# An antibody Fv against YgiN, edit by edit

A helical tryptophan offers the largest side chain at this site on YgiN, a quinol monooxygenase from Pseudomonadota. The surrounding surface combines helices bearing histidines and a glutamate with strands bearing valines and an arginine.

Target sequence: MTTLHIVAVLYAKAGHEARLRTRLAELVEPSRQEHGNLRYELLLDDADPRRFVFVEMWENAQSHARHHNEGPHILAFQARDWDAVEKVDVYRLTQIA

Starting Fv: VH: QVQLQESGPGLVKPSETLSLTCTVSGFLLYWFDWHWVRQAPGKGLEWLGVIDYLGDTDYNTPFTSRLTISVDTSKNQFSLKLSSVTAADTAVYYCARMFDRALDHWGQGTLVTVSS VL: EIVLTQSPDFQSVTPKEKVTITCRASQSVSSYLHWYQQKPDQSPKLLIKHASTLESGIPSRFSGSGSGTDFTLTINSLEAEDAATYYCQQSYSGPWTFGQGTKLEIK

The predicted pose of the binder on its target:
């Protein structure tokens, strides 16, 4: 099993920036408490208030899949707050330095 | 509102490749895993496979050598190719969304007939 | 592969009666067992997820129970519109599998 590195870039729909910021921030501490999470950080692009970046590290792909598919806080977000998101770009990454 | 729609040729000749596309509207592909399920006339449901939100696939055992599921995030679509078809592959093909480990949204289905 | 066996294969029932359909898994699927309804010429529709959780918009006459290997779908006070084929499905372990189906008809 190889450590999984994820960068997820989320773009708020116009007019939903404040709501999305609040809802994404609520995901951080519960995600850090999950078994297998090694890093879970939320950043905001200084130049674009619509662009939010998660920097994540997980012990393996299975721990991330459990987070994505079964995490109660993630499921709640997916059920009600997805409509604030215009676009998501996800990068699965390998550490090279 | 999430909506899934299968499209592709309704008639495929034996030994050729069955190719279908599921177009997803109202939501982005990233948040969920995406499945193909089929149903031969008068028969039950048969799970074919899944492509997950990271692009990894898992296929039902009988199809591992013939099935390819892929995603095109720019078009918000995912696709199925089933090679070397026979009459046994005649079925209604459904695409479906997984949420909370269950298939909560299904396309309307498209009949594909394998016949010479 | 986890095999799901439904019982009965077919049942003809009178409106207002209680209907019970069972699903037995060849090995434990924990609570990752779901029920779908399929009316003639329609796509399947999710009724119950995780053995017992009613999906939004589904009438309360439907309920589910069980865990591990033995699961039950119950329809209290059957309505004419409930004539359909019902499938159980497990999402515990790949490959995902469906039961063979139970066809329900109204007398």
């Amino acid at each position: 099993m190889t450590t999984l590195h994820i960068v997820a870039v989320l773009y708020a729909k116009a007019g939903h920036e404040a709501r999305l910021r609040t809802r994404l921030a609520e995901l951080v501490e519960p995600s850090r408490q999950e078994h297998g999470n090694l890093r879970y950080e939320l950043l905001l692009d200084d130049a674009d208030p619509r662009r939010f970046v998660f920097v994540e590290m997980w012990e393996n792909a299975q721990s991330h899949a459990r987070h994505h598919n079964e995490g109660p806080h993630i499921l709640a977000f997916q059920a009600r707050d997805w409509d604030a998101v215009e676009k998501v770009d996800v990068y699965r990454l390998t550490q090279i330095a | 509102q999430v909506q899934l729609q299968e499209s592709g040729p309704g008639l495929v000749k034996p030994s050729e490749t069955l190719s279908l596309t599921c177009t997803v509207s109202g939501f982005l592909l990233y948040w969920f895993d995406w499945h193909w399920v089929r149903q031969a006339p008068g028969k039950g449901l048969e799970w074919l496979g899944v492509i997950d939100y990271l692009g990894d696939t898992d296929y039902n055992t009988p199809f591992t050598s013939r099935l390819t599921i892929s995603v095109d995030t720019s078009k918000n679509q995912f696709s199925l190719k089933l090679s070397s078809v026979t009459a046994a592959d005649t079925a209604v093909y459904y695409c479906a969304r997984m949420f909370d480990r269950a298939l909560d949204h299904w396309g309307q289905g498209t009949l594909v007939t394998v016949s010479s | 592969e986890i095999v799901l066996t439904q019982s009965p294969d077919f049942q003809s029932v009178t409106p207002k009666e209680k209907v019970t359909i069972t699903c037995r898994a060849s090995q434990s699927v924990s609570s990752y067992l779901h029920w779908y309804q399929q009316k003639p010429d329609q796509s399947p529709k999710l009724l119950i997820k995780h053995a017992s959780t009613l999906e939004s918009g589904i009438p309360s006459r439907f309920s589910g129970s069980g865990s591990g290997t033995d699961f039950t779908l119950t329809i209290n006070s059957l309505e004419a519109e409930d004539a359909a084929t019902y499938y159980c499905q497990q999402s515990y372990s790949g490959p995902w599998t469906f039961g063979q189906g139970t066809k329900l008809e109204i007398k």

Every structure and binding outcome here is a prediction, with no affinity measurement behind it. Numbering is sequential along each chain. HC and LC mark the binder's heavy and light chains, and residues without a prefix belong to the target.

At the start, CDR-H1 lies across Gln78, Trp82 and the strand around Val88. CDR-H2 meets His64, His68 and Arg92, while CDR-H3 covers Leu75 and joins LC Tyr32 at Glu70. Each trial edits the incumbent, the best design so far.

## Trial 1: HC Leu54Ser and Asp100Gly

With HC Leu54Ser and HC Asp100Gly, computed binding goes down sharply. In the incumbent, HC Leu54 rests against Arg92 and hydrogen-bonds to it through the backbone, while HC Asp100 touches Leu75. The variant has no reliable pose. Lost packing or a looser CDR-H3 could be responsible, but the edits cannot be separated.

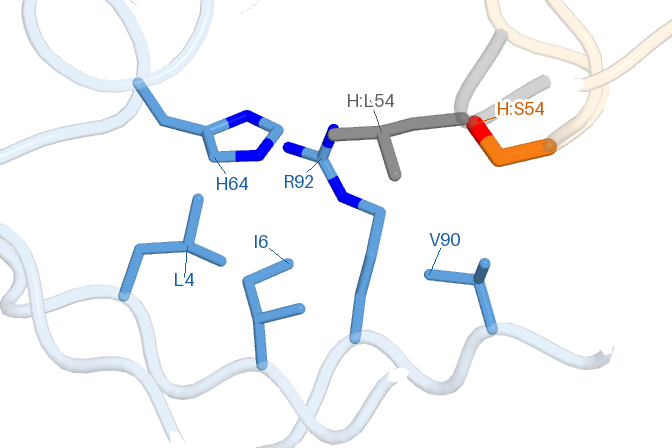
HC Leu54Ser, with the old side chain gray, the new one orange and target residues, including Ile6, Val90 and Arg92, blue. The close-ups each come from a single predicted structure, whose polar contacts are dashed; the text follows the consensus of the predictions, so the two can differ.

## Trial 2: HC Gly26Leu, Phe32Ile and Leu54Asp

HC Gly26Leu, HC Phe32Ile and HC Leu54Asp send computed binding far down. Beforehand, HC Gly26 only grazes Trp82, HC Phe32 lies against Gln78 and HC Leu54 meets Arg92. An aspartate might be expected to pair with that arginine, but the complex is too uncertain to show any such bridge.

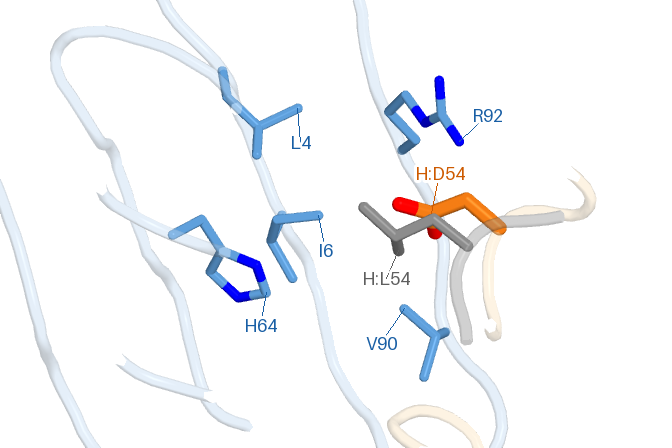
HC Leu54Asp, laid onto the earlier design's pose near His64, Val90 and Arg92.

## Trial 3: HC Phe27Tyr and Trp31Ser

Computed binding goes down with HC Phe27Tyr and HC Trp31Ser. HC Phe27 normally contacts Trp82, and HC Trp31 reaches Leu10, Phe77 and Val88 while its backbone bonds to Gln78. Serine probably leaves that hydrophobic space unfilled, although the second edit and an unsettled pose keep the cause open.

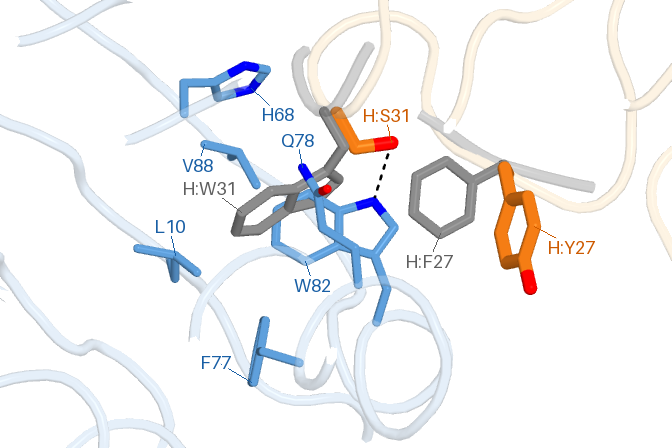
HC Trp31Ser and HC Phe27Tyr with Leu10, Phe77, Gln78, Trp82 and Val88.

## Trial 4: HC Asp33Thr, Leu54Pro and Phe99Val

Combining HC Asp33Thr, HC Leu54Pro and HC Phe99Val takes computed binding down steeply. In the incumbent, HC Asp33 brushes Asn69, HC Leu54 engages Arg92, and HC Phe99 spans Leu75, Gln78 and Ala79. Proline may distort the backbone that bonds to Arg92, and valine has less reach, but there is no dependable model to check either idea.

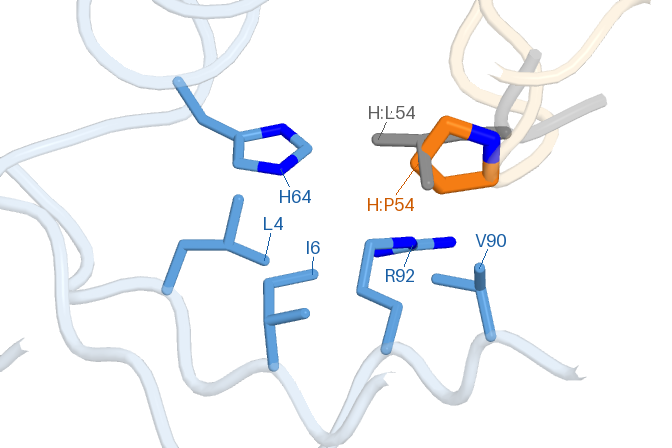
HC Leu54Pro beside Ile6, His64, Val90 and Arg92.

## Trial 5: HC Phe99Leu

HC Phe99Leu moves computed binding up, and the variant becomes the incumbent. Leucine keeps Gln78 but gives up Leu75 and Ala79, and HC Leu54 stops packing against Arg92. Meanwhile HC Leu28, HC Trp31 and HC Phe32 all gain contact with Trp82. The benefit may therefore be indirect, with a smaller side chain letting CDR-H1 settle around the target's indole.

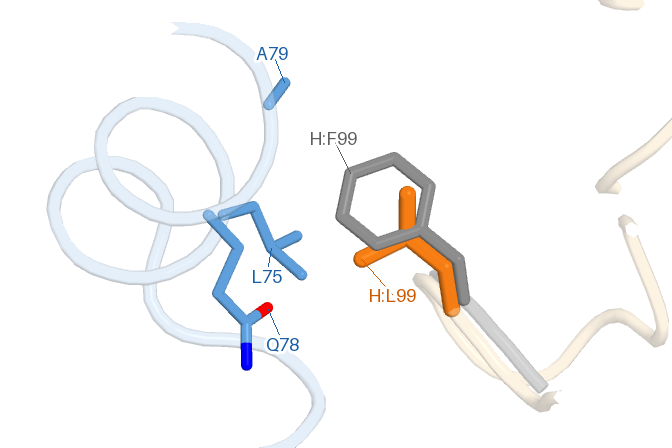
HC Phe99Leu with Leu75, Gln78 and Ala79.

## Trial 6: HC Arg101Met

HC Arg101Met leaves computed binding about level, so the incumbent stays. A salt bridge to Glu70 gives way to methionine packing against Asn69 and Glu70. Elsewhere, HC Leu28 leaves Trp82, and Gln78 loses its contact with HC Leu99 and its bond to the HC Trp31 backbone. The charge pair appears dispensable, perhaps because desolvating it costs about as much as it returns.

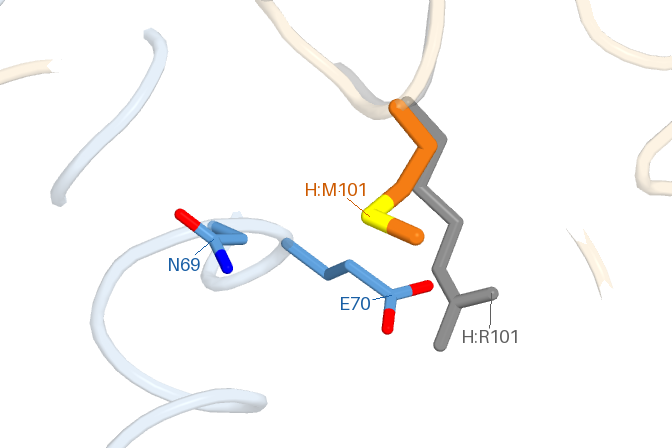
HC Arg101Met next to Asn69 and Glu70.

## Trial 7: HC Asp58Thr

After HC Asp58Thr, computed binding goes down a long way. The aspartate has no persistent contact with the target, and the variant cannot be placed with confidence. The contacts do not explain this result.

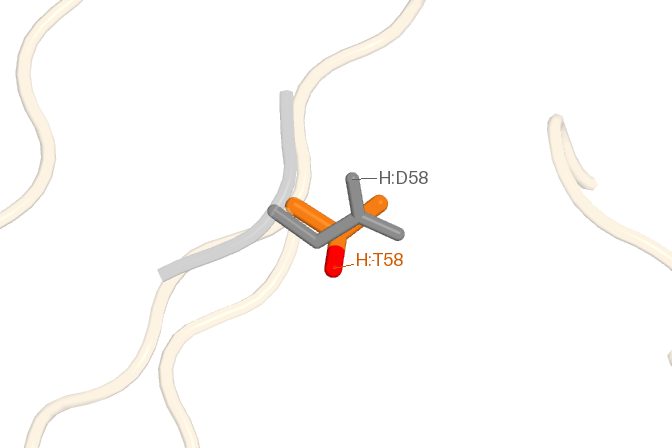
HC Asp58Thr, with no target residue close enough to draw.

## Trial 8: HC Trp31Tyr, Leu99Phe and Arg101Met

Together, HC Trp31Tyr, HC Leu99Phe and HC Arg101Met send computed binding sharply up, and all are carried forward. In the outgoing incumbent, HC Trp31 lies against Leu10, Phe54, His68 and Trp82, with backbone bonds to His68 and Gln78. Tyrosine retains the His68 contacts, reaches Val90 and hydrogen-bonds to His64. HC Phe99 now meets Leu75 rather than Gln78, and HC Met101 trades the salt bridge for packing against Asn69 and Glu70.

Nearby, HC Tyr53 gains Ala65, and HC Leu54 shifts from Ile6 to Arg92. HC Tyr31 is a tempting explanation, since a phenol suits histidine neighbours, but no variant tests that edit alone.

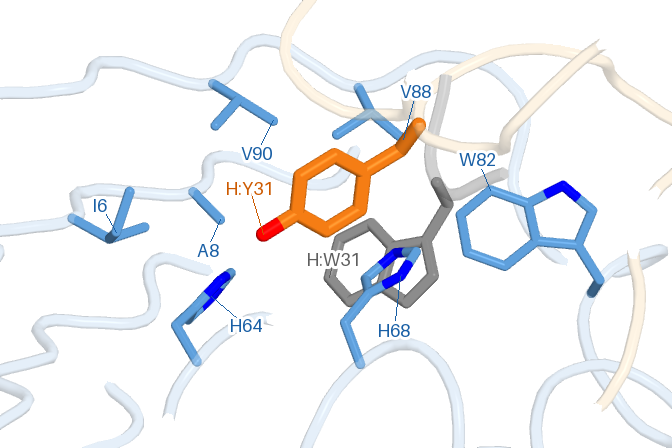
HC Trp31Tyr among His64, His68, Trp82 and Val90.

## Trial 9: HC Tyr53Leu

Computed binding goes far down with HC Tyr53Leu. The tyrosine sits against His64, Ala65 and His68, hydrogen-bonding to His64 and the Ala65 backbone. Leucine still touches the histidines but makes neither bond. HC Tyr31 also loses Val90 and HC Phe32 loses Trp82, despite new packing elsewhere. Hydrophobic bulk alone seems insufficient on this partly polar helix face.

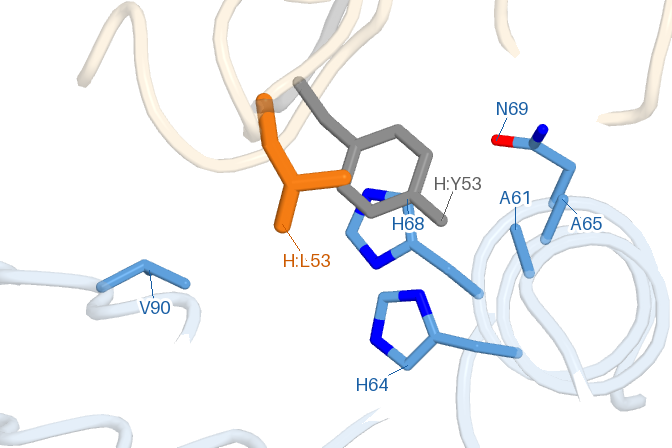
HC Tyr53Leu facing His64, Ala65, His68 and Asn69.

## Trial 10: HC Phe27Ser and Tyr31Lys

HC Phe27Ser with HC Tyr31Lys brings computed binding down heavily. Serine loses the phenylalanine's contact with Trp82. Lysine gives up His64 and Val90, but forms a salt bridge with Glu56, bonds to His67 and Gln78, and lies along His68 and Trp82. HC Leu28 also stops packing against Trp82, and HC Tyr53 loses Ala65. The new polar contacts apparently cannot repay the lost aromatic packing.

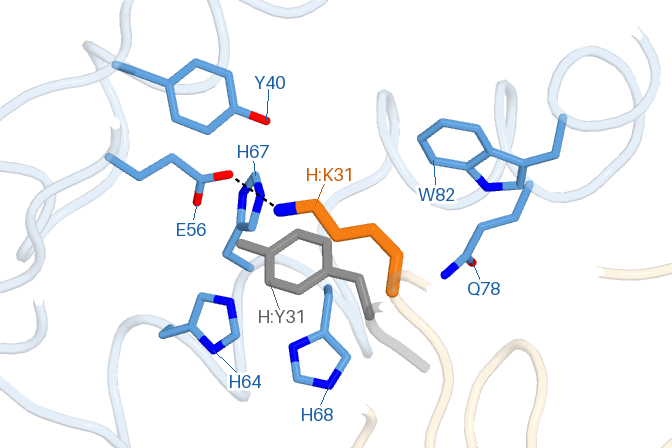
HC Tyr31Lys near Glu56, His67, His68 and Trp82, with the old binder laid onto the new pose.

## Trial 11: HC Leu28Ile

With HC Leu28Ile, computed binding goes down. Leucine contacts Trp82 and Glu86, and its backbone hydrogen-bonds to Trp82. Isoleucine keeps only the Trp82 packing. As the two are isomers, shape is the likely cause: branching next to the backbone may disturb the geometry of that bond.

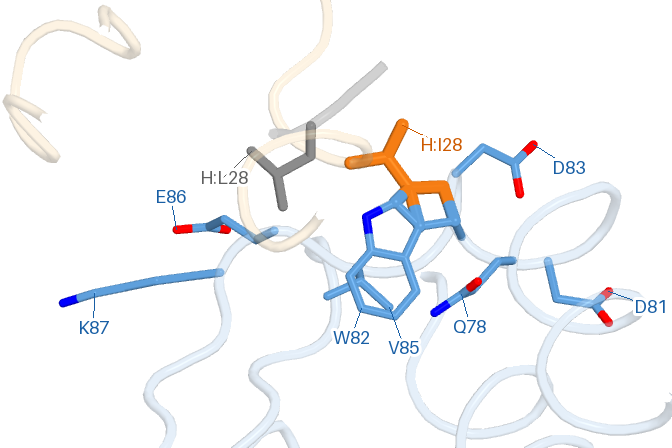
HC Leu28Ile alongside Trp82, Val85, Glu86 and Lys87.

## Trial 12: HC Leu29Ile and Tyr30Ile

Computed binding goes up with HC Leu29Ile and HC Tyr30Ile, and both enter the incumbent. HC position 29 makes no lasting target contact with either side chain. HC Ile30 keeps the tyrosine's contact with Val88 but drops Lys87, while HC Tyr31 gains Trp82. The loop may be seating better, though neither edit can take the credit alone.

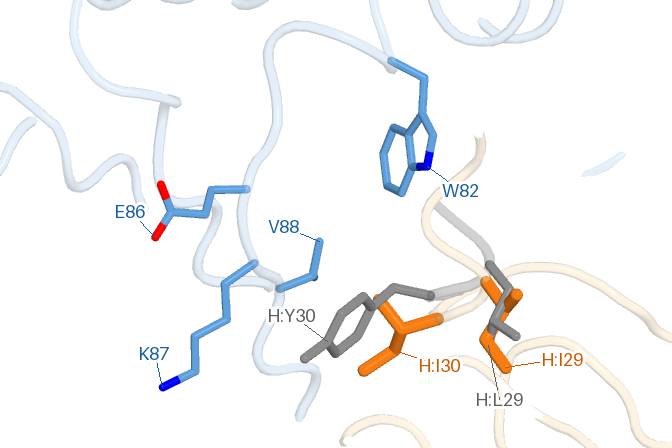
HC Tyr30Ile and HC Leu29Ile with Trp82, Glu86, Lys87 and Val88.

## Trial 13: HC Tyr53Arg

HC Tyr53Arg drives computed binding far down. Arginine preserves a hydrogen bond to His64 and touches His68 and Val90, but loses the ring's packing against His64, Ala65 and Asn69, along with the bond to the Ala65 backbone. CDR-H1 gains some contacts yet loses the HC Leu28 bond to Trp82. A flexible, charged donor seems a poor substitute for the phenol.

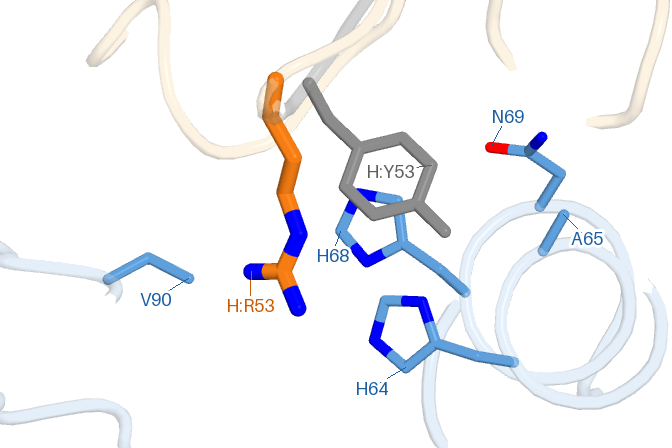
HC Tyr53Arg beside His64, Ala65, His68, Asn69 and Val90.

## Trial 14: HC Ile30Phe and Tyr53Asn

Pairing HC Ile30Phe with HC Tyr53Asn takes computed binding down sharply. Phenylalanine holds Val88 and adds Lys87, whereas asparagine retains only His68 from the tyrosine's broad footprint. HC Leu54 picks up Ile6 and His64 without rescuing the design. The earlier single edits at HC position 53 make asparagine the likelier cause, though it is not isolated here.

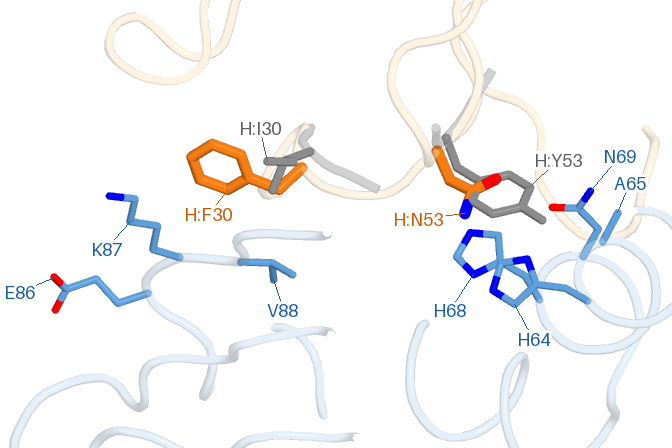
HC Tyr53Asn and HC Ile30Phe with His64, His68, Lys87 and Val88.

## Trial 15: HC Tyr31Met and Phe99Tyr

HC Tyr31Met and HC Phe99Tyr move computed binding down. Methionine keeps Trp82 but packs toward Phe77 and Gln78 instead of His68 and Val90. HC Tyr99 adds a hydrogen bond to the Leu75 backbone and loses Gln78. Both HC Leu28 and HC Phe32 let go of Trp82, which may outweigh the packing that CDR-H2 gains on the strands.

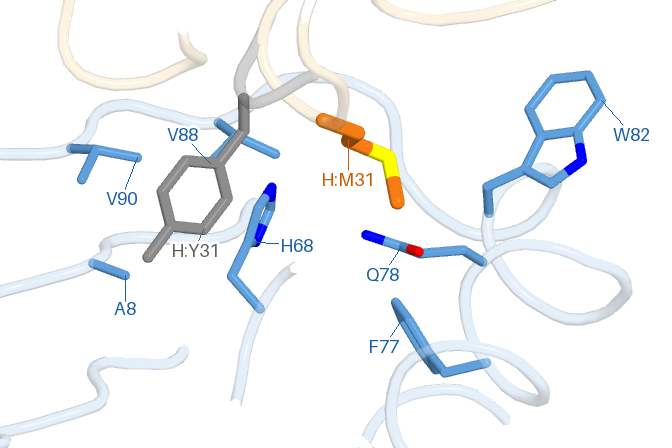
HC Tyr31Met among His68, Phe77, Gln78, Trp82 and Val90.

## Trial 16: HC Tyr31Asn, HC Asp100Met and LC Tyr32Asn

Computed binding goes down steeply with HC Tyr31Asn, HC Asp100Met and LC Tyr32Asn. In the incumbent, HC Tyr31 contacts His68, Trp82 and Val90, HC Asp100 touches Leu75, and LC Tyr32 lies against Glu70 and hydrogen-bonds to it. No trustworthy pose emerges for the variant. Removing both rings plausibly weakens separate parts of the interface at once.

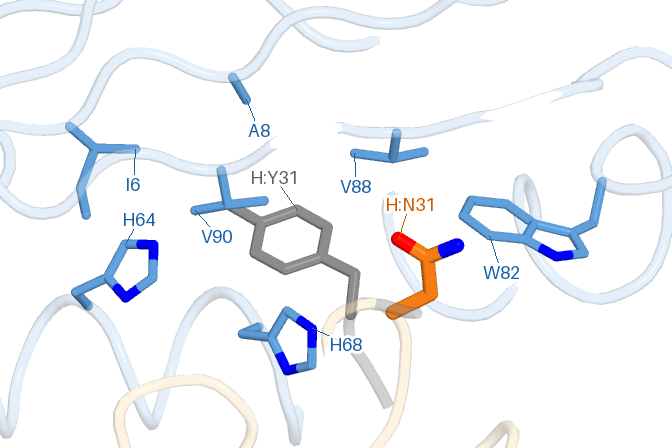
HC Tyr31Asn with His64, His68, Trp82 and Val90.

## Trial 17: HC Leu28Glu and Tyr53Asn

With HC Leu28Glu and HC Tyr53Asn, computed binding goes far down. Glutamate loses the leucine's hold on Trp82 and Val85, and touches Lys87 without forming a salt bridge. Asparagine again keeps only His68, abandoning His64, Ala65 and Asn69. Both edits exchange well-packed side chains for more polar ones, and either could contribute.

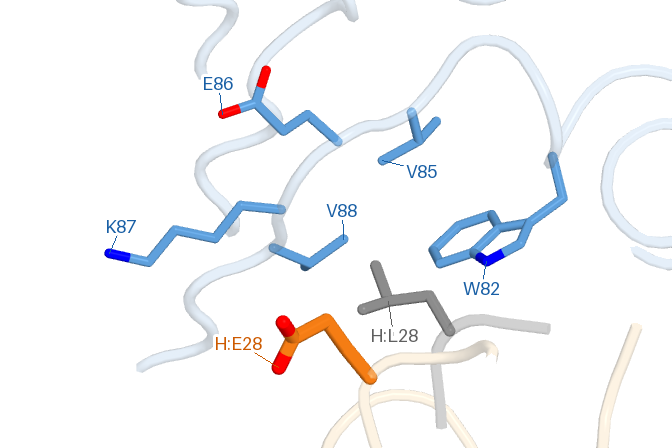
HC Leu28Glu next to Trp82, Val85, Glu86 and Lys87.

## The final design and what YgiN asks of a binder

The best design is the one from trial 12. It differs from the start by HC Leu29Ile, Tyr30Ile, Trp31Tyr and Arg101Met, with HC position 99 back at phenylalanine. Its computed binding is far above the start's, and its interface is confidently predicted.

Final Fv: VH: QVQLQESGPGLVKPSETLSLTCTVSGFLIIYFDWHWVRQAPGKGLEWLGVIDYLGDTDYNTPFTSRLTISVDTSKNQFSLKLSSVTAADTAVYYCARMFDMALDHWGQGTLVTVSS VL: EIVLTQSPDFQSVTPKEKVTITCRASQSVSSYLHWYQQKPDQSPKLLIKHASTLESGIPSRFSGSGSGTDFTLTINSLEAEDAATYYCQQSYSGPWTFGQGTKLEIK

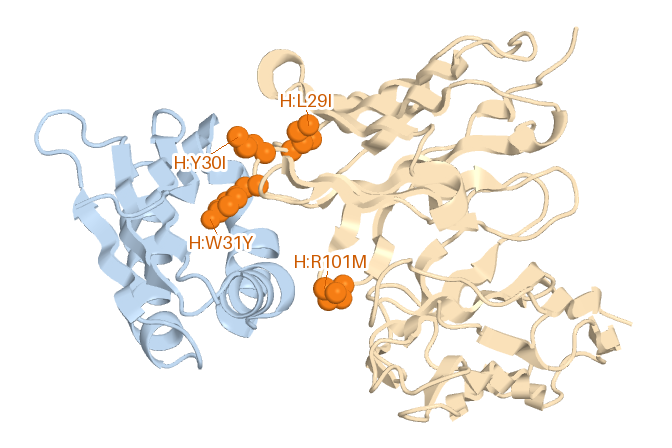
The whole final complex, with the target pale blue, the binder pale orange and side chains that differ from the start as orange spheres.

The predictions most clearly favor tyrosine at HC position 53, where it covers the helix from His64 to Asn69 and hydrogen-bonds to His64 and the Ala65 backbone. Leucine supplies some of the packing and arginine some of the bonding, but each falls far short.

They also favor a hydrophobic CDR-H1 gathered around Trp82, made of HC Phe27, Leu28, Tyr31 and Phe32. Leucine is preferred to isoleucine at HC position 28. Tyrosine at HC position 31 links His68, Trp82 and Val90, and isoleucine suffices at HC position 30 against Val88, although the evidence for both comes from combined edits.

Around this core, the best model keeps HC Leu54 and the acidic HC Asp56 at Arg92, HC Phe99 and Asp100 at Leu75, and LC Tyr32 at Glu70. HC position 99 takes leucine or phenylalanine, with leucine ahead in the only direct comparison, and HC position 101 needs no positive charge.

The predictions argue against replacing the interface's aromatics and leucines with small polar or charged side chains, even when a new salt bridge forms. They also favor keeping HC Asp58, which matters to computed binding despite having no steady contact with the target.